Engineer: The target is the pyocin activator protein PrtN from Rhodobacterales: MNTAIMMMAMYNAQAIIDSEKVAQDWFELSVGKFHEKIRAGQIKLPLVLIEEESQKCAKGIHLIDFADYIDARHAAEKELKLMGH

The starting nanobody is: EVQLVESGGGVVQPGRSLRLSCAASGFFISLFVMHWVRQAPGKGLEWIGNIDYSENTNYNPSLKSLVTISRDDSTNTLYLQMNSLRAEDTAIYYCARARLGSYSSPSLEDLFSWGKGTLVTVSS

The predicted pose of the binder on its target:
């Protein structure tokens, strides 16, 4: 099954997923810690702005970018196993 | 809404086989590394094994010849087949999913969604 299709089913076909929900559903991180890891390059996901009207900018992740991230993680873990890790 | 429900436990005679199931909802198990863990009475948690996105499995070396992990993506269900059961296999058996960033190293700290467990009692 295609990763993006599975994610559309999980997120009601939203094009941009709330970064807090991604942090909780996949990483068990607070949204602050999740953003910190993204800024540090530890999690290679582009963040986008959702709300521009408040003093706090809500952040999101494009569903397609997250699907690509998951596929890249799966491929990297498979490669580590082939090397005997 | 994430839920993991183990089933298939019960009383079984030594030397027999048993298959446990873990039904998942709220996520697709094919997108996570899934684990089986057990806890015998009065003991700590013991990692049994895992299954990755490509259905590759890793097992606790002490249990490798006795267990098999598989999954059915169409029913979103994880399985643990146990053979040649012994009294020391008496335990509560849990399935769990690992957070992203967990590699092949079996660390219980990387498991963030757990089921409530199913009891297996091996008794003559």
């Amino acid at each position: 099954m295609n990763t993006a299709i599975m994610m559309m089913a999980m997120y009601n076909a939203q094009a941009i997923i709330d970064s807090e929900k991604v942090a909780q559903d996949w990483f068990e991180l607070s949204v602050g810690k999740f953003h910190e890891k993204i800024r540090a390059g530890q999690i290679k996901l582009p963040l986008v702005l959702i709300e521009e009207e408040s003093q706090k900018c809500a952040k999101g992740i494009h569903l397609i970018d997250f699907a690509d991230y998951i596929d890249a993680r799966h491929a990297a873990e498979k490669e580590l196993k082939l090397m005997g890790h | 809404e994430v839920q993991l429900v183990e089933s298939g436990g019960g009383v079984v005679q030594p030397g027999r086989s048993l298959r446990l199931s873990c039904a998942a909802s709220g996520f697709f198990i094919s997108l996570f590394v899934m684990h089986w863990v057990r806890q015998a009475p009065g003991k700590g948690l013991e990692w049994i094994g895992n299954i990755d996105y490509s259905e590759n499995t890793n097992y606790n070396p002490s249990l490798k010849s006795l267990v098999t992990i598989s999954r059915d993506d169409s029913t979103n269900t994880l399985y643990l087949q146990m053979n040649s059961l012994r009294a020391e296999d008496t335990a509560i058996y849990y399935c769990a999913r690992a957070r992203l960033g967990s590699y092949s190293s079996p660390s219980l700290e990387d498991l963030f969604s757990w089921g409530k467990g199913t009891l297996v009692t091996v008794s003559s």

Analyst: Every structure and effect discussed here is predicted; none comes from measurement.

Engineer: Numbering sequentially along each chain, the first variant changes the binder with Phe28→Val in CDR1, Tyr53→Leu in CDR2 and Arg99→Phe in CDR3. The starting design has no reliable pose, so the old contacts are unknown. Which direction does binding move?

Analyst: Downward, in the prediction. The variant has no reliable pose either, so contacts cannot explain it. The start remains the working design.

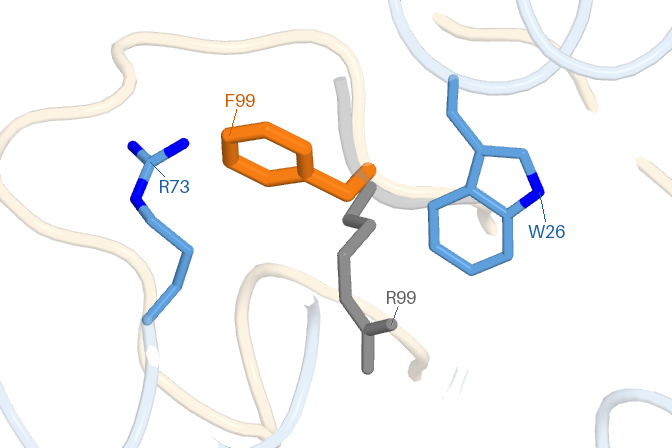
Arg99→Phe, with the old binder laid onto the new pose, the old side chain gray, the new one orange, and target Trp26 and Arg73 blue. Throughout, dashed lines are the polar contacts of just the one model drawn; some don't hold up in repeat predictions, and the text doesn't count them.

Engineer: With Leu31→Thr and Phe32→Gln in CDR1 and Leu100→Phe in CDR3, does the binder still hold onto the target as well as before?

Analyst: No, it is predicted to hold on less well. Its placement stays uncertain, and the three effects cannot be separated.

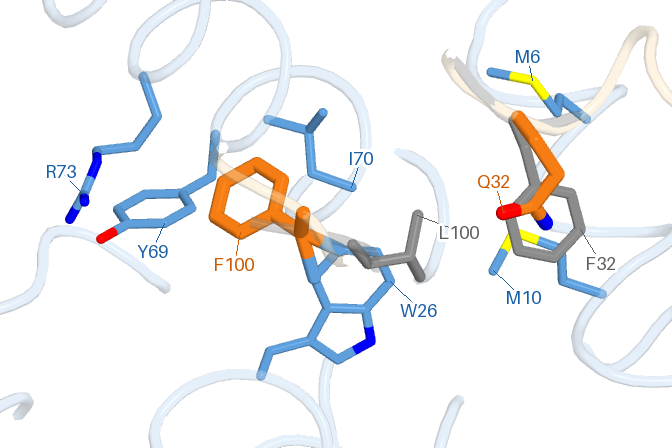
Leu100→Phe and Phe32→Gln, with the old binder laid onto the new pose, near target Met6, Met10, Trp26, Tyr69, Ile70 and Arg73.

Engineer: Would Phe28→Arg, putting a positive charge in CDR1, be a step backward?

Analyst: Yes, predicted binding worsens. With no trustworthy pose before or after, there is no structural reason to offer.

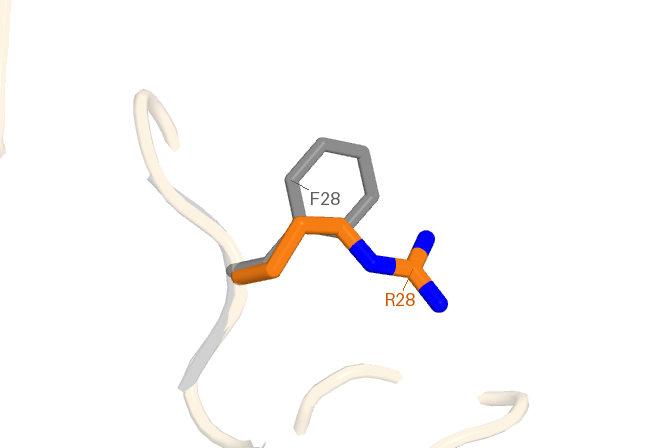
Phe28→Arg, with the old binder laid onto the new pose and no target residue close enough to draw.

Engineer: Does a CDR3 variant with Ser102→Val, Tyr103→Ser and Phe112→Gly retain less affinity than the working design?

Analyst: Yes, it is computed to retain less. Two aromatic rings are gone, but the pose is too uncertain to say whether that is the cause.

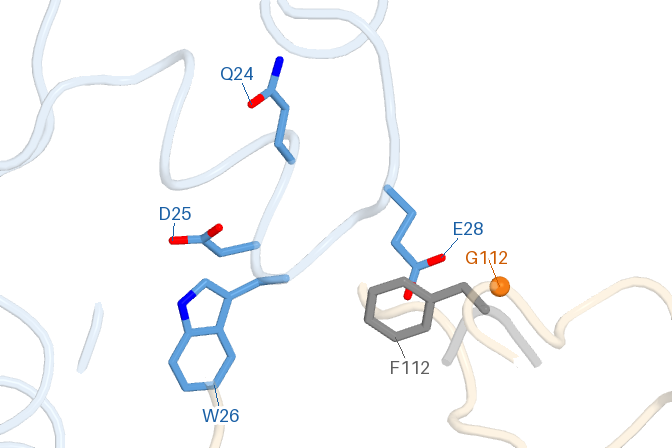
Phe112→Gly beside target Gln24, Asp25, Trp26 and Glu28.

Engineer: After Leu100→Phe alone in CDR3, how well does the nanobody bind?

Analyst: Probably better than before, according to the prediction, and this becomes the working design. A credible pose appears, with binder Phe100 against target Trp26, Phe27, Tyr69, Ile70, Arg73 and His74, and a hydrogen bond joining its backbone to that of Trp26. A flat ring likely fills this aromatic-rich pocket better than branched leucine. The same change fared worse alongside Leu31→Thr and Phe32→Gln, suggesting that at least one of those is harmful.

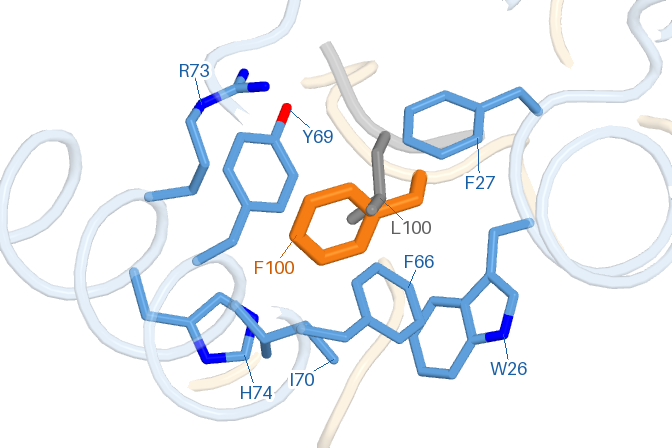
Leu100→Phe among target Trp26, Phe27, Phe66, Tyr69, Ile70, Arg73 and His74.

Engineer: In that pose, binder Phe32 rests against target Trp26. Which direction does binding move with Phe32→Arg?

Analyst: Sharply downward in the model, and the binder no longer settles into a clear position. Target Trp26 apparently prefers a nonpolar ring here to a flexible, charged side chain.

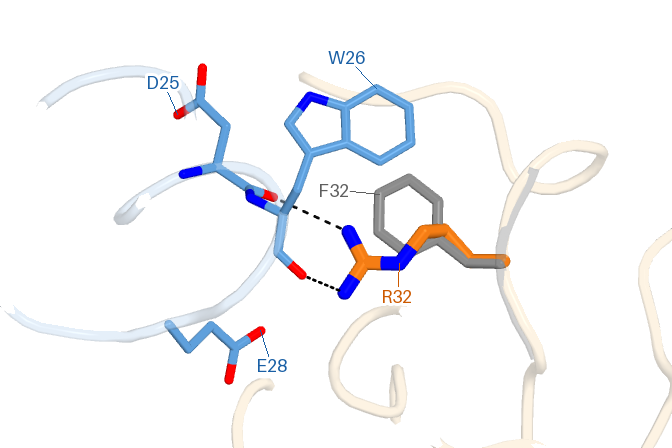
Phe32→Arg beside target Asp25, Trp26 and Glu28.

Engineer: Next come Phe28→Tyr, Tyr53→Thr and Phe112→Asn. Binder Phe28 touches target Met1, Met6, Ala9 and Met10. Binder Tyr53 lies against target His74 and Glu77 and hydrogen-bonds to the backbone of His74 and Lys78. Binder Phe112 covers target Asp25, Trp26 and Glu28. Does this variant hold on as well as before?

Analyst: No, its predicted hold is far weaker, and the pose becomes uncertain. Disturbing three patches at once probably costs too much packing, though no single change can be blamed.

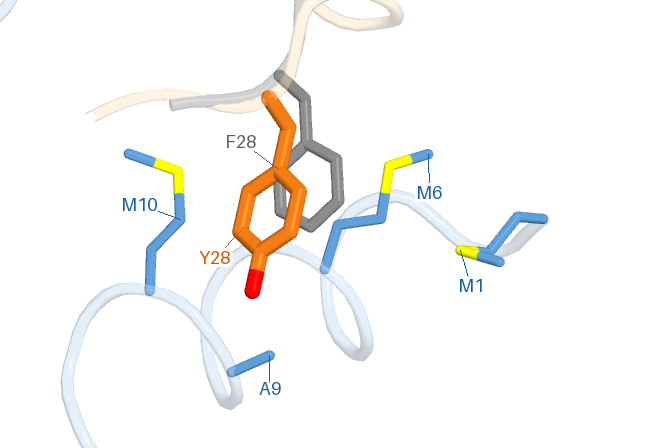
Phe28→Tyr beside target Met1, Met6, Ala9 and Met10.

Engineer: Would Tyr53→Gln alone, replacing the ring that lies on target His74 and Glu77, be a step backward?

Analyst: Yes, modelled binding worsens. Gln53 touches only target His74. Binder Ser54 gains a hydrogen bond to that histidine, but binder Leu31 loses its backbone hydrogen bond to it, and binder Phe100 loses contact with it too. Glutamine probably lacks the broad face needed to cover this helix.

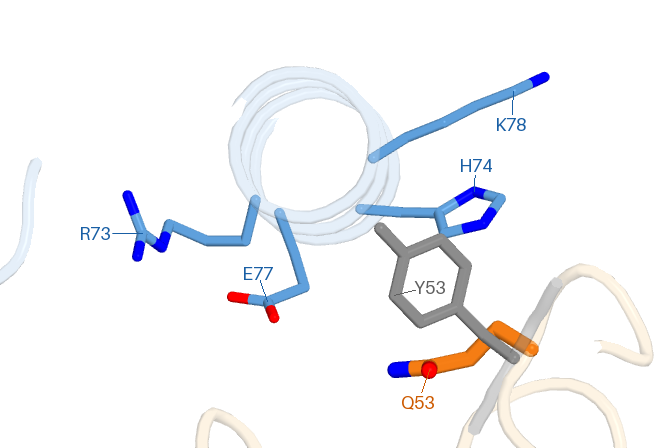
Tyr53→Gln beside target Arg73, His74, Glu77 and Lys78.

Engineer: Binder Phe100 occupies the pocket bordered by target Trp26 and His74. Does the Phe100→Trp variant retain less affinity than the working design?

Analyst: Yes, its predicted affinity is lower. Trp100 keeps the backbone bond and most pocket contacts but no longer touches target His74, which also loses its bond to binder Leu31. The larger ring system may crowd that edge of the pocket.

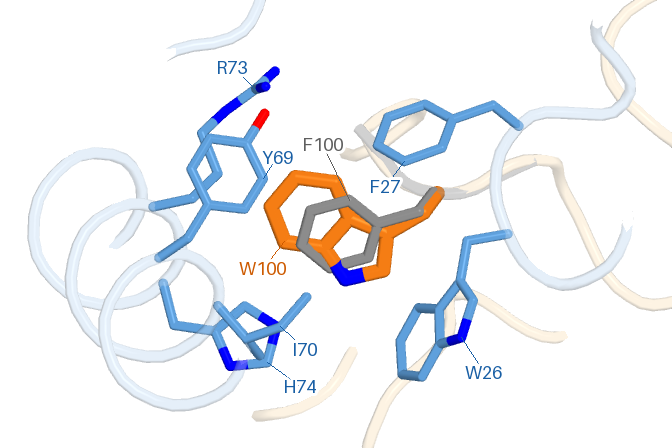
Phe100→Trp among target Trp26, Phe27, Tyr69, Ile70, Arg73 and His74.

Engineer: The binder's own Phe27, in CDR1, only grazes target Met10. After Phe27→Trp, how well does it bind?

Analyst: Probably less well, the model suggests. Trp27 makes fuller contact with target Met10, but binder Arg99 comes off target Phe27, and binder Phe112 comes off target Asp25 and Trp26. Extra bulk in CDR1 may shift the binder at the expense of CDR3.

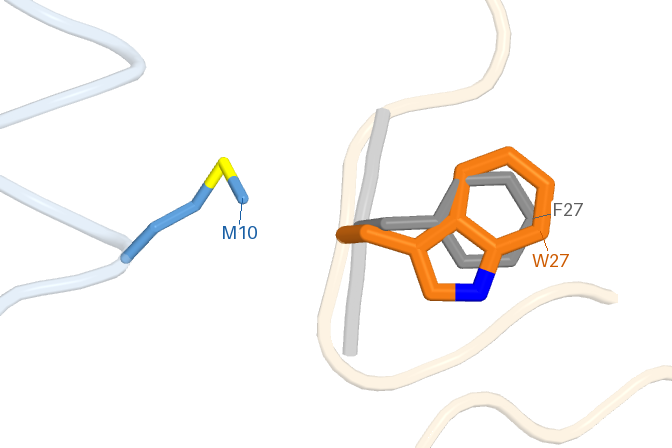
Binder Phe27→Trp beside target Met10.

Engineer: Back in the pocket by target Trp26 and His74, Phe100→Tyr adds a hydroxyl to the ring. Does this variant still hold on as well?

Analyst: Yes, about as well in the prediction, and the working design keeps Phe100. Tyr100 preserves the pocket contacts and hydrogen-bonds to target His74, while binder Leu31 loses its bond to that residue. Trading one bond for another plausibly yields no net gain.

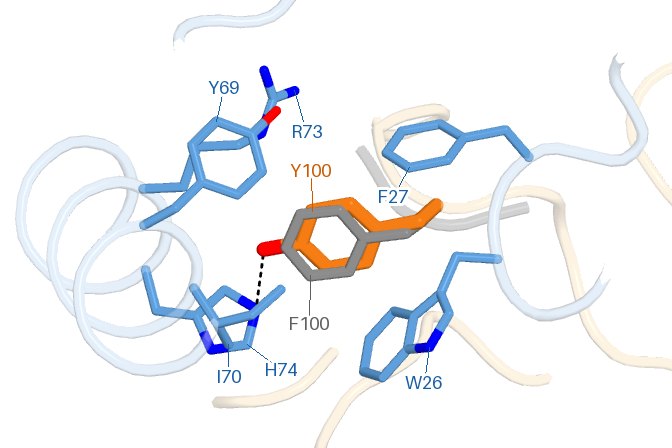
Phe100→Tyr among target Trp26, Phe27, Tyr69, Ile70, Arg73 and His74.

Engineer: Binder Phe28 sits among target Met1, Met6, Ala9 and Met10. Would Phe28→Glu be a step backward?

Analyst: Yes, predicted binding worsens greatly, and no dependable pose remains. This greasy patch likely offers a carboxylate nothing to make up for the water it would have to shed.

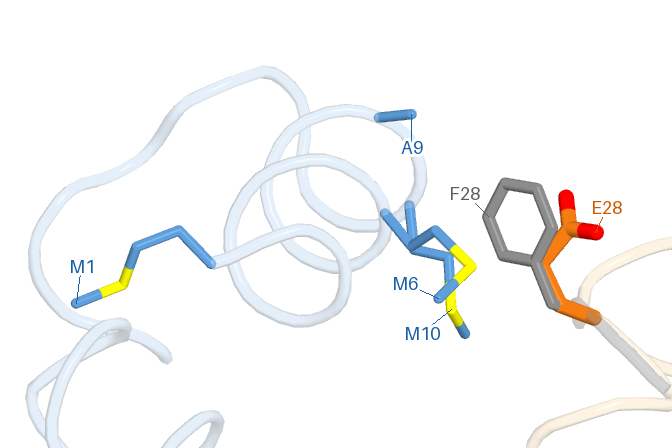
Phe28→Glu beside target Met1, Met6, Ala9 and Met10.

Engineer: Tyr53→Phe removes the hydroxyl that bonds to the target backbone at His74 and Lys78. Does this variant retain less affinity than the working design?

Analyst: No, it is predicted to hold more, and Phe53 joins Phe100 in the working design. The ring now lies against target Lys78 as well as His74 and Glu77, and binder Arg99 gains a hydrogen bond to the backbone of target Phe27. Without the hydroxyl, the ring may seat better, outweighing the lost bonds.

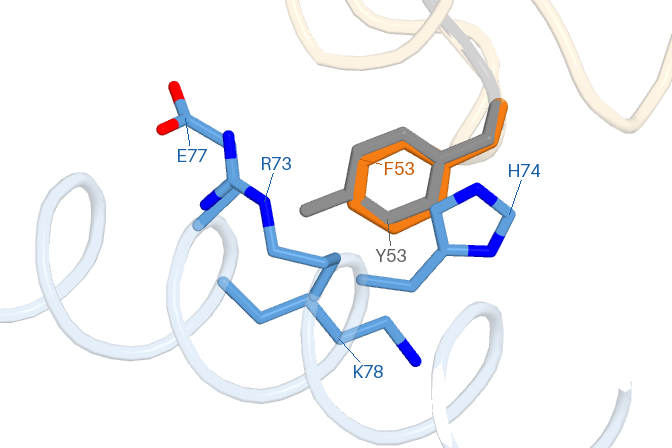
Tyr53→Phe beside target Arg73, His74, Glu77 and Lys78.

Engineer: Now take Gly26→Ile, Asn56→Asp and Arg99→Val, one in each CDR. Binder Gly26 just brushes target Met10, as binder Asn56 does target Lys81. Binder Arg99 contacts target Phe27 and Glu28, bonding to the backbone of the first and forming a salt bridge with the second. After these changes, how well does it bind?

Analyst: Probably better, by the prediction, and all three enter the working design. Asp56 meets target Lys81 in a salt bridge, and binder Ser54 gains a hydrogen bond to the same lysine. Val99 keeps only the packing against target Phe27, while Ile26 still scarcely reaches target Met10. The new charge pairing may help, but this variant cannot assign credit.

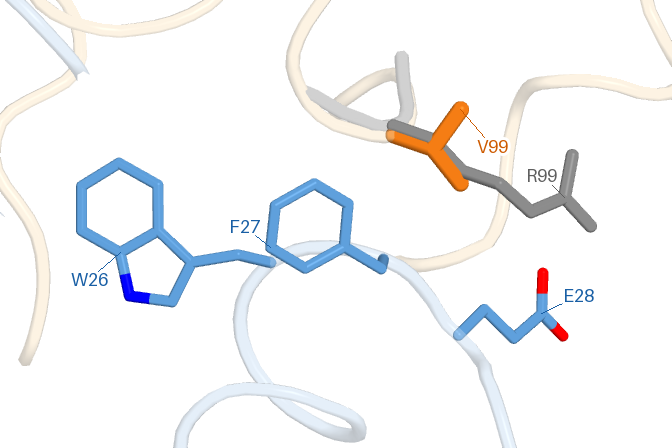
Arg99→Val beside target Trp26, Phe27 and Glu28.

Engineer: Binder Phe112 lies across target Asp25, Trp26 and Glu28. Which direction does binding move with Phe112→Glu?

Analyst: Steeply downward, as computed. Glu112 touches only target Glu28, and binder Val99 loses contact with target Phe27. The likely costs are lost packing against the tryptophan and repulsion from the two acidic residues.

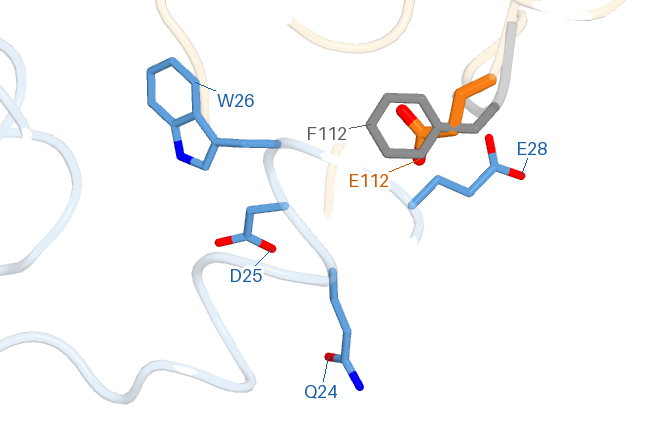
Phe112→Glu beside target Gln24, Asp25, Trp26 and Glu28.

Engineer: Binder Tyr103 in CDR3 leans on target Glu77. Does the Tyr103→Lys variant still hold on as well as before?

Analyst: No, it is expected to hold on far less well, and its placement becomes unreliable. Lysine could in principle pair with glutamate, but the tyrosine's shape and packing seem to matter more than an opposite charge.

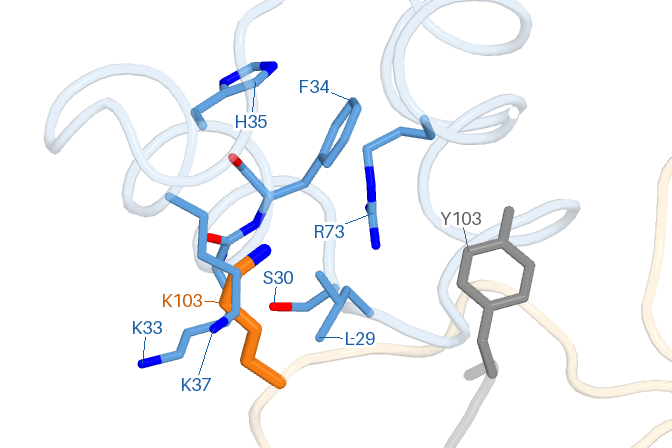
Tyr103→Lys, with the variant laid onto the earlier design's pose, near target Leu29, Ser30, Lys33, Phe34, His35, Lys37 and Arg73.

Engineer: Binder Phe53 contacts target His74, Glu77 and Lys78. Would Phe53→Tyr, in the present working design, be a step backward?

Analyst: Yes, a large one for predicted binding. Tyr53 regains its hydrogen bonds to the target backbone but gives up packing against Lys78. That again suggests a plain ring fits better, although the contacts do not explain the size of the drop.

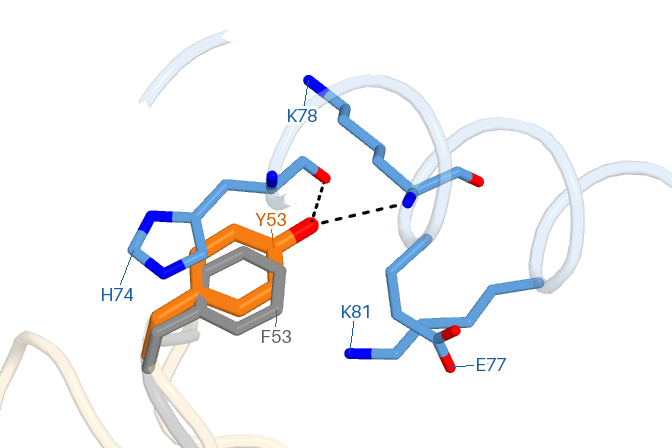
Phe53→Tyr beside target His74, Glu77, Lys78 and Lys81.

Engineer: Binder Ile26 makes only glancing contact with target Met10. Does the Ile26→Gly variant retain less affinity than the working design?

Analyst: Yes, much less in the model, so Ile26 matters in its own right here. Gly26 skims target Met10 much as before, while binder Phe112 loses contact with target Asp25. These small differences hardly explain the result; perhaps isoleucine restrains CDR1 where glycine leaves it flexible.

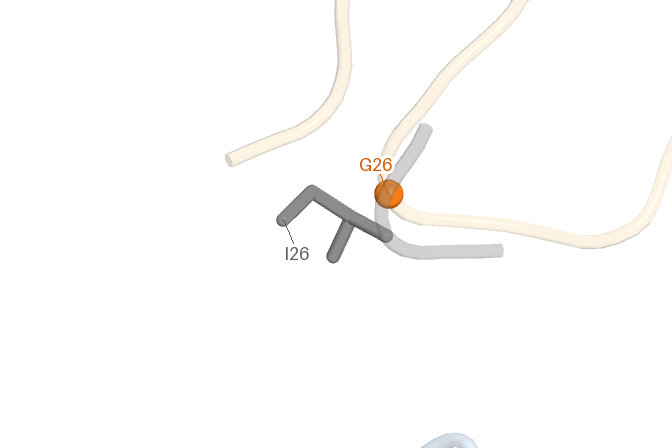
Ile26→Gly, with no target residue close enough to draw.

Engineer: Phe53→Leu replaces the ring on target His74, Glu77 and Lys78 with a branched nonpolar side chain. After that, how well does the nanobody bind?

Analyst: Probably far less well, on the prediction, with no convincing pose left. Being hydrophobic is apparently not enough, and this stretch of helix seems to need the reach and flat face of phenylalanine.

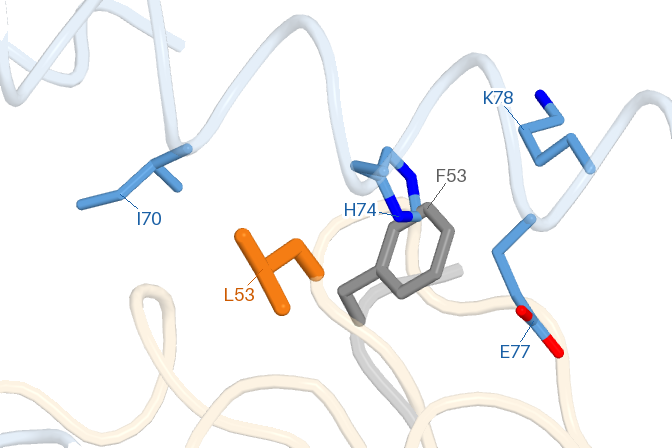
Phe53→Leu beside target Ile70, His74, Glu77 and Lys78.

Engineer: Which design comes out best overall?

Analyst: The one carrying Gly26→Ile, Tyr53→Phe, Asn56→Asp, Arg99→Val and Leu100→Phe. It is predicted to bind far better than the start, with moderate confidence in the interface.

Its sequence is: EVQLVESGGGVVQPGRSLRLSCAASIFFISLFVMHWVRQAPGKGLEWIGNIDFSEDTNYNPSLKSLVTISRDDSTNTLYLQMNSLRAEDTAIYYCARAVFGSYSSPSLEDLFSWGKGTLVTVSS

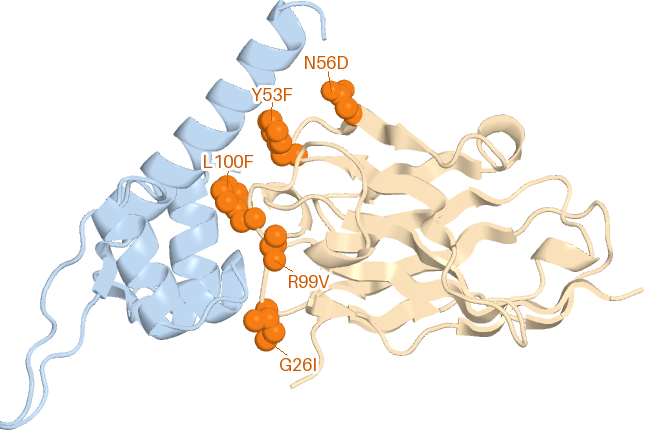
The whole final complex, with the target pale blue, the binder pale orange and the side chains that differ from the start as orange spheres.

Engineer: What does this target want from a binder?

Analyst: The predictions favor aromatic rings spread over all three CDRs. Binder position 100 fills the pocket of target Trp26, Phe27, Tyr69, Ile70, Arg73 and His74, where phenylalanine and tyrosine do about equally well and leucine and tryptophan do worse. At binder position 53, against target His74, Glu77 and Lys78, phenylalanine beats tyrosine, glutamine and leucine. Binder Phe28 covers the target's methionine-rich patch, binder Leu31, Phe32 and Phe112 gather around target Trp26, and binder Tyr103 rests on target Glu77.

At the edges, the predictions favor isoleucine over glycine at binder position 26, despite its slight contact. The best design also surrounds target Lys81 with binder Asp52, Ser54 and Asp56 and sets binder Val99 against target Phe27, though none of those is tested alone.

They argue against putting charges in place of the rings at binder positions 28, 32, 103 and 112, even beside an oppositely charged target residue. They also disfavor enlarging binder positions 27 or 100 to tryptophan, and adding hydrogen bonds at position 53 at the cost of ring packing.